Notebook: a minibinder against a Legionella israelensis Dot/Icm substrate

The target was a substrate of the Dot/Icm secretion system from Legionella israelensis; the stretch used may be only one domain of it.

Target sequence: MRKYKDFAESKDSSERKNAVYLFLEQMEKRYNLYDQRREKLEEKEEAELSDKEKWQLEHSEDKKDCLAEMHNAVIEAFENKDMDFGIKKIKKIKQDNPDAFKSFNMFSKSHLQDFYAECKNILKTAKEIFKAAEEQSKQIFLPPLPEKLETSYHLDNDSEFGFSDSEDDNRSSFGM

Starting binder, 67 residues: HNFNIIPVTRLVRLLLPDPNLLEDPKEREKFISEIRQIAKDGGASFQEVADYVEELLGIFLEFMSLN

Computed backbone of the complex, before any changes:
């Protein structure tokens, strides 16, 4: 699994631009692997299964469902621009399904735990980015103070508006 | 929508790097066919799925422009 930062800080500009989707694609691939693994294990008799394979068969459906729910929670957070709600939902998924986030033993890796950590990191980063953009927009579009209309050039610079008219129309690609 | 994984993410990912992808008739037909399949699997109309893809694309294009 590549971390979100590995995409977001990539030398490839396409990877940087698509970092969230490239990470979510890894979750989609893992979801399909849980299905494929379950199907293969179900073809075996119980006596043919190792202890690890028995454990995997027991937990694959819950792991798959938790992975889907976290993936969808990230998408829903972006859809609504509510990253705090998304983070709370992801935490609740783990809280409600603690066995799904366990590994087989202390020497085994929990992929679901790794995806959980990265989903929270994505949403925290996105929250900061959207907040910073909002603060910049407010700074750019604050009207001149009435007592501090220093010259007609400020009003001309506000006139219809590199920043003063078109941004407040809020029909931009930002969907604000 | 009652999708196990939100399947529209893949469609949005294809359009983000090349929004002109759908000018190719072959790519456009693949995209439409995928939306139709998602709508069928999810019990939704074609237009509901297409609108959702467009909404997500707009949000992620906004996010990318802020980075």
């Amino acid at each position: 699994m590549r971390k979100y930062k590995d995409f977001a800080e990539s030398k490839d500009s396409s990877e940087r631009k698509n970092a969230v989707y490239l990470f979510l694609e890894q979750m989609e691939k893992r979801y399909n692997l849980y299905d494929q693994r379950r199907e293969k294990l179900e073809e075996k008799e119980e006596a043919e299964l190792s202890d690890k394979e028995k454990w995997q068969l027991e937990h694959s459906e819950d792991k798959k469902d938790c992975l889907a729910e976290m993936h969808n929670a990230v998408i829903e957070a972006f859809e609504n621009k509510d990253m705090d709600f998304g983070i709370k939902k992801i935490k609740k998924i783990k809280q409600d399904n603690p066995d799904a986030f366990k590994s087989f033993n202390m020497f085994s890796k929990s992929h679901l735990q790794d995806f959980y950590a990265e989903c929270k990191n994505i949403l925290k980063t996105a929250k900061e980015i959207f907040k910073a953009a909002e603060e910049q927009s407010k700074q750019i579009f604050l009207p001149p103070l009435p007592e501090k209309l220093e010259t007609s050039y400020h009003l001309d610079n506000d006139s219809e508006f590199g920043f003063s008219d078109s941004e407040d129309d809020n029909r931009s690609s930002f969907g604000m | 929508h009652n999708f196990n994984i939100i399947p529209v993410t893949r469609l949005v990912r294809l359009l983000l790097p090349d929004p002109n992808l759908l000018e190719d008739p072959k790519e456009r037909e693949k995209f439409i066919s995928e939306i139709r399949q998602i709508a069928k699997d999810g019990g939704a109309s074609f237009q509901e799925v297409a609108d959702y893809v467009e909404e997500l694309l707009g949000i992620f294009l906004e996010f990318m422009s802020l980075n």

Every pose and every verdict on binding below was computed from predicted structures, and nothing was measured.

1. Basically, G58S was predicted to push binding upward, and by a large margin. Position 58 lies in the binder's third helix. The starting design had given no dependable placement on the target, so there were no earlier contacts to compare. In the mutant a clear pose appeared, yet S58 itself held no lasting contact with the target. Serine is less flexible than glycine, which may have steadied the helix, but the contacts do not show this. G58S became the incumbent.

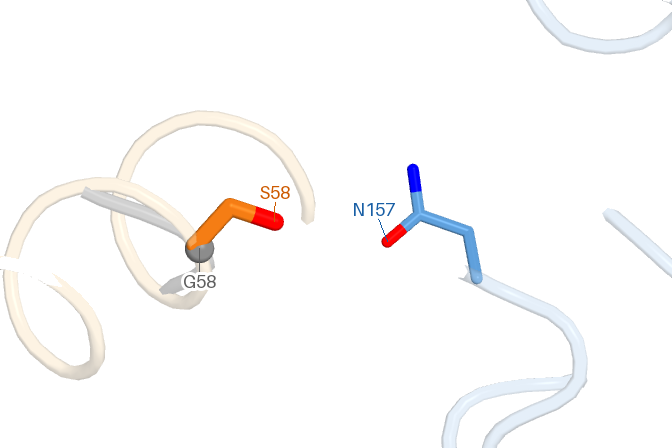
Close-up of G58S, with the old binder laid onto the new pose: old side chain gray, new one orange, target residue N157 blue. Dashes in these pictures mark polar contacts in a single prediction; the text goes by what most predictions agree on, which may be fewer bonds.

2. The effect of I6T on binding was predicted to be strongly detrimental. I6 sits in the binder's first helix, and in the incumbent its side chain nestled against E28, Y31, A68 and H71 of the target. With threonine there, the model no longer settled on a reliable placement, so no new contacts could be read. Threonine is smaller and more polar than isoleucine, and probably filled this mostly greasy spot less well. The incumbent stayed.

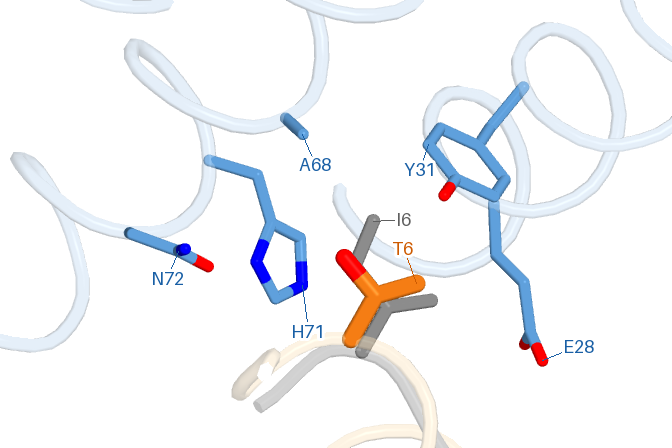
Close-up of I6T, the mutant laid onto the earlier design's pose, with target residues E28, Y31, A68, H71 and N72.

3. The I6Y variant of the binder was predicted to lose much of its affinity. This was the same first-helix position, now given a larger aromatic ring in place of isoleucine. Y6 still rested against A68 and H71 of the target, but the contacts with E28 and Y31 were gone, and the binder adopted a different pose. The likely reason is bulk: tyrosine seems too big for the space that isoleucine filled. The incumbent, with I6, was kept.

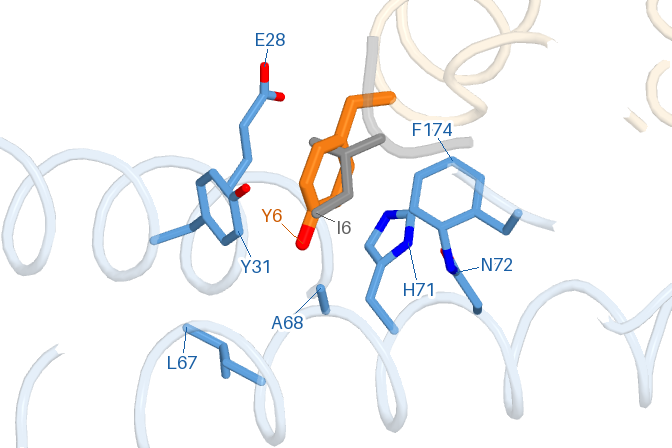
Close-up of I6Y, with target residues E28, Y31, L67, A68, H71, N72 and F174.

4. Quick pass on L61A: it seemed to hurt binding badly, according to the predictions. L61 is in the binder's third helix and had no lasting contact with the target in the incumbent. After the mutation the placement became unreliable, so A61 could not be assigned any contacts either. Alanine is much smaller than leucine, but with no target contact to lose, the interface offers no explanation for so large a drop. The incumbent was unchanged.

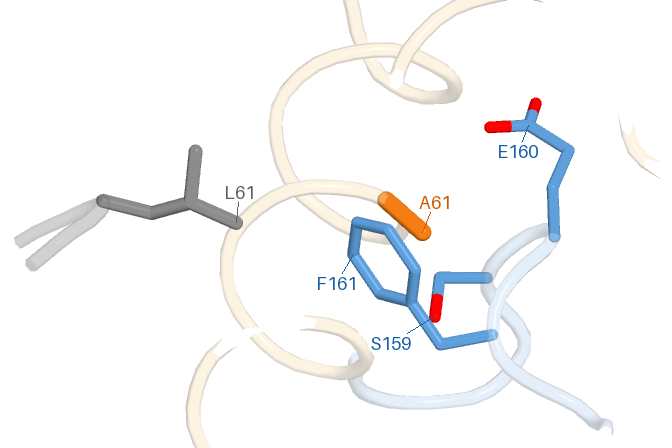
Close-up of L61A, the mutant laid onto the earlier design's pose, with target residues S159, E160 and F161.

5. Basically, I6V was predicted to push binding sharply downward. This was the mildest swap tried so far at position 6, since valine is greasy like isoleucine and only one carbon shorter. Even so, the contacts I6 had made with E28, Y31, A68 and H71 of the target could not be recovered, because the mutant gave no trustworthy pose. Together with I6T and I6Y, this suggests a spot that is sensitive to size in both directions. The incumbent stayed.

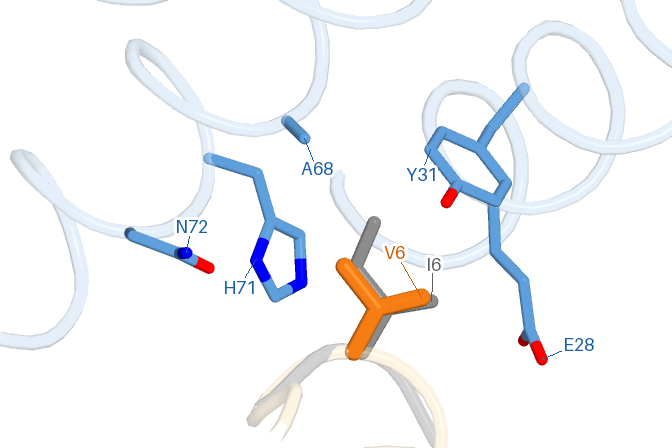
Close-up of I6V, the mutant laid onto the earlier design's pose, with target residues E28, Y31, A68, H71 and N72.

6. The effect of I6P on binding was predicted to be heavily detrimental. The incumbent's I6 was still lying against E28, Y31, A68 and H71 of the target. Proline in its place left the model without a dependable pose, so its own contacts are unknown. Proline has a smaller side chain than isoleucine and fits poorly within helices, and either could have contributed. The incumbent was kept, with I6 intact.

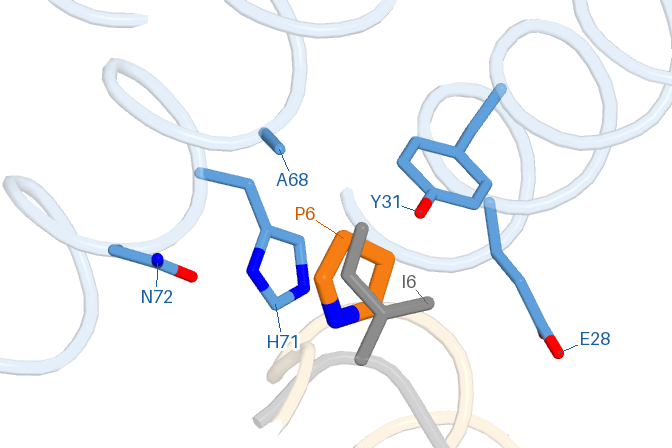
Close-up of I6P, with target residues E28, Y31, A68, H71 and N72.

7. The L61K variant of the binder was predicted to gain affinity, a plain improvement rather than a large one. This was the third-helix position where alanine had been tried. Neither L61 nor K61 kept a lasting contact with the target, though the binder as a whole moved somewhat in its pose. Lysine swaps a greasy side chain for a long charged one, but the contacts do not say why that helped, nor why alanine fared so differently. L61K joined G58S in the incumbent.

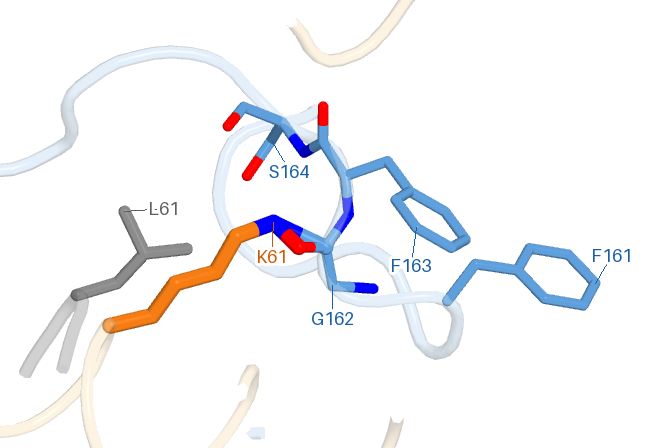
Close-up of L61K, with target residues F161, G162, F163 and S164.

8. Quick pass on N20D: it seemed to hurt binding severely, by the model's estimate. N20 lies in the loop after the binder's first helix and touched nothing on the target in the incumbent. The mutation turned a neutral side chain into a negative one of nearly the same size, and the reliable pose disappeared. With no contact there beforehand, the interface does not explain the loss. The incumbent stayed as it was.

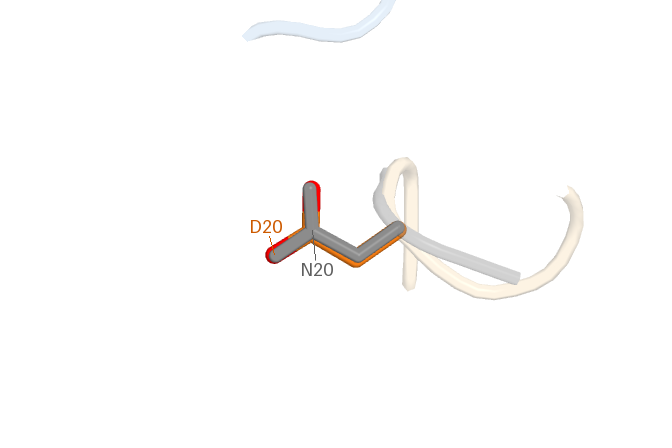
Close-up of N20D, the mutant laid onto the earlier design's pose, with no target residue near enough to be drawn.

9. Basically, K30E was predicted to push binding nowhere. K30 is in the binder's second helix, away from the target, and neither the lysine nor the glutamate that replaced it made a lasting contact. The pose moved a little, but the prediction came out about level with the incumbent. Reversing a charge probably matters little where no target residue is close by. The mutation was not carried forward.

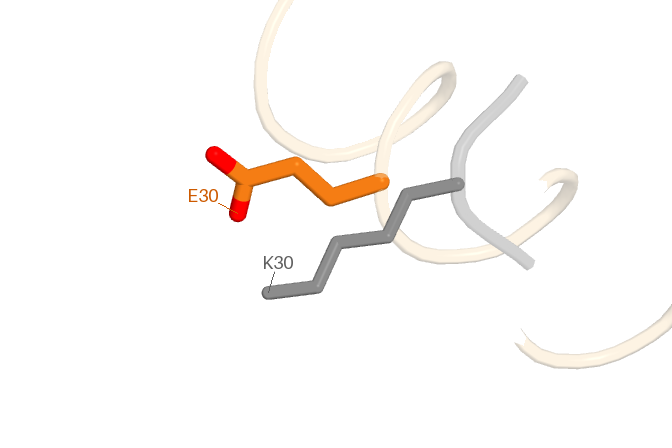
Close-up of K30E, with no target residue near enough to be drawn.

10. The effect of F60W, E62D and L66F, made together, on binding was predicted to be strongly detrimental. In the incumbent, F60 in the third helix lay against V20 and I75 of the target, E62 in the same helix formed a salt bridge with K81, and L66 in the loop beyond it sat against I129, F130 and A133. The triple mutant gave no pose that could be relied on. All three mutations altered side-chain size at contacting positions, which may have upset the fit, but the test cannot say which was to blame. The incumbent stayed.

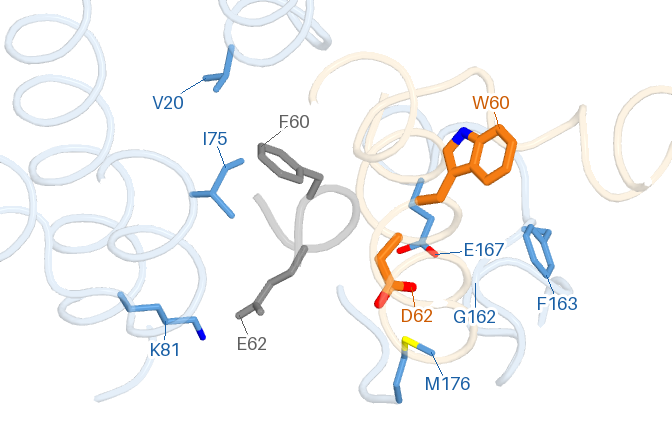
Close-up of F60W and E62D, the mutant laid onto the earlier design's pose, with target residues V20, I75, K81, G162, F163, E167 and M176.

11. The S65H variant of the binder was predicted to lose a great deal of affinity. S65 is near the end of the third helix, and in the incumbent it only grazed E167 and D168 of the target. With histidine there, the binder's placement became uncertain. Histidine is far bulkier than serine and may have crowded this edge, though such faint contacts hardly account for a drop of that size. The incumbent was kept.

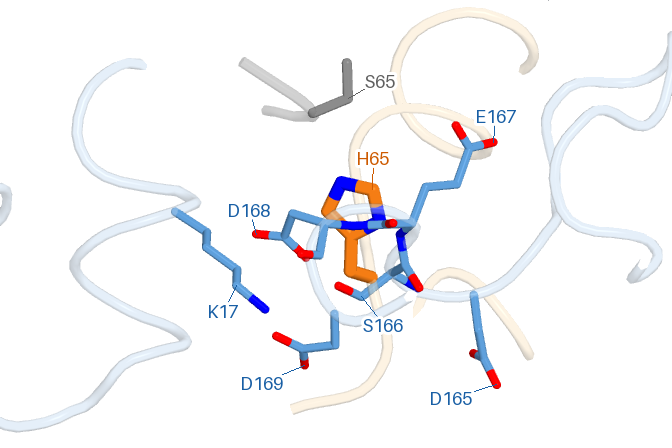
Close-up of S65H, the mutant laid onto the earlier design's pose, with target residues K17, D165, S166, E167, D168 and D169.

12. Quick pass on P17K, N20D and K30E together: they seemed to help binding greatly, as predicted. Position 17 ends the first helix, and the new lysine there made only faint contact with Y21 of the target, where proline had made none. D20 and E30 still touched nothing. As the pose moved, the binder's I5 came against H71, its R13 against L24 and its F63 against K17 of the target. Those added contacts may explain the gain. N20D and K30E had not helped singly, but P17K was never tested alone, so the credit remains shared. All three entered the incumbent.

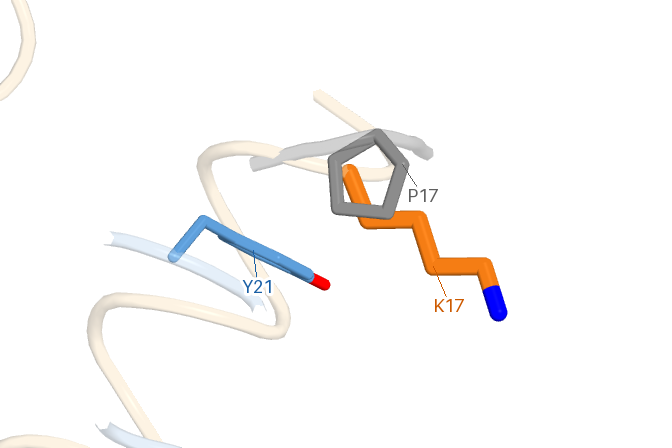
Close-up of P17K, with target residue Y21.

13. Basically, A50V was predicted to push binding nowhere. A50 is in the binder's third helix and had no lasting contact with the target; the slightly larger valine had none either. The pose moved, and N67 at the binder's far end picked up a contact with Q136 of the target, but the prediction stayed about level. Adding a little greasy bulk probably counts for little where the side chain meets no target surface. The incumbent was retained with A50.

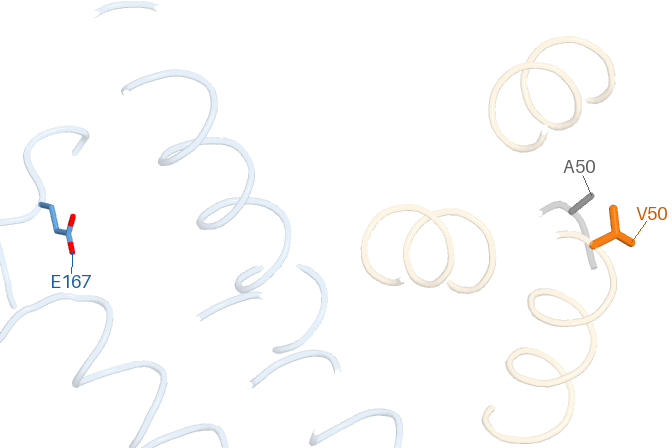
Close-up of A50V, with target residue E167.

14. The effect of E62L on binding was predicted to be severely detrimental. In the incumbent, E62 in the third helix held K81 of the target through a salt bridge. Leucine has no charge, and it kept only a glancing contact with K81. The pose moved as well: binder I5 came away from H71, and T9 lost both its hydrogen bond to H71 and its contact with I75. Loss of the charge pairing is the likely starting point. The incumbent stayed.

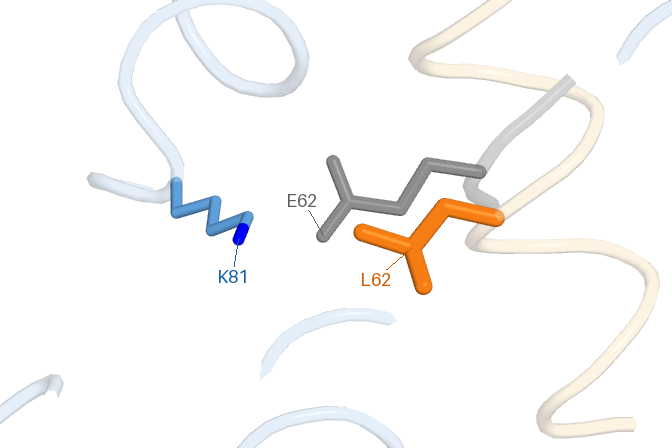
Close-up of E62L, with target residue K81.

15. The R13N variant of the binder was predicted to lose much of its affinity. R13, in the first helix, had formed a salt bridge with E28 of the target, lain against Y21, L24 and E25, and hydrogen-bonded to Y21 through its own backbone. N13 kept only Y21, touching it and hydrogen-bonding to its backbone. The pose moved, and binder K17 gained a salt bridge with E25, but I5 lost H71, while F63 and M64 both lost target K17. Asparagine is shorter and uncharged, so it probably could not replace the arginine's pairing with E28. The incumbent stayed.

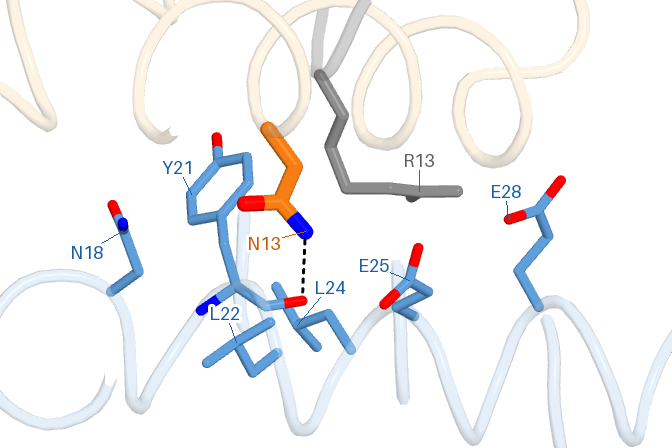
Close-up of R13N, with target residues N18, Y21, L22, L24, E25 and E28.

The best design overall was the triple mutant from trial 12, which carried P17K, N20D, K30E, G58S and L61K and was predicted to bind far better than the start.

Final binder: HNFNIIPVTRLVRLLLKDPDLLEDPKEREEFISEIRQIAKDGGASFQEVADYVEELLSIFKEFMSLN

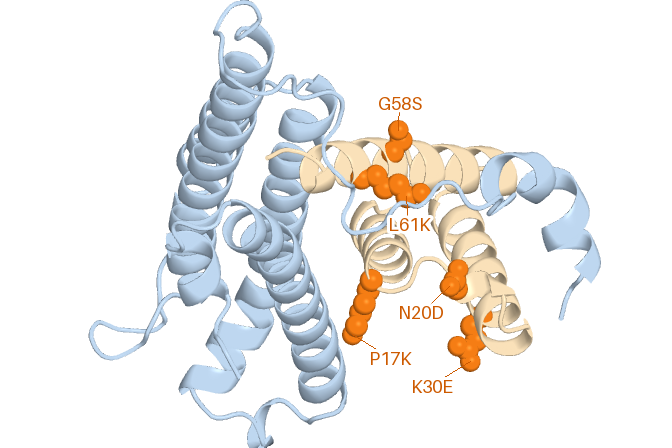
The whole final complex, target pale blue and binder pale orange, with the side chains that differ from the start as orange spheres.

What this target wants from a binder, as far as the predictions go, is two helices that combine a greasy core with well-placed charges. On the first helix, position 6 favored isoleucine: threonine, valine, proline and tyrosine all fared far worse against E28, Y31, A68 and H71. Position 13 favored a long, positive arginine that can pair with E28; asparagine was a poor substitute. Nearby, T9 bonded to H71 and R10 also paired with E28, though neither was varied.

On the third helix, position 62 favored a negative side chain facing K81, since leucine alone cost a great deal. Whether aspartate would serve is open, because it was tried only alongside F60W and L66F. The greasy core came from L56, I59, F60 and F63, with L66 just beyond, set against target residues such as I75, F78, I129 and F130. Keeping large greasy side chains there looks sensible, but F60 and L66 were tested only in that one combination and the others not at all. E55 sat close to E79, a like charge that may be worth relieving, also untested.

Away from the contacts, the predictions were harder to read. Lysine was favored at 61 and alanine disfavored; serine was favored over glycine at 58; histidine at 65 was disfavored. N20D looked harmful alone yet was part of a strongly favored trio, so such positions are best judged in the background where they will be used. Above all, the predictions favor avoiding changes of size at position 6 and loss of charge at 13 or 62.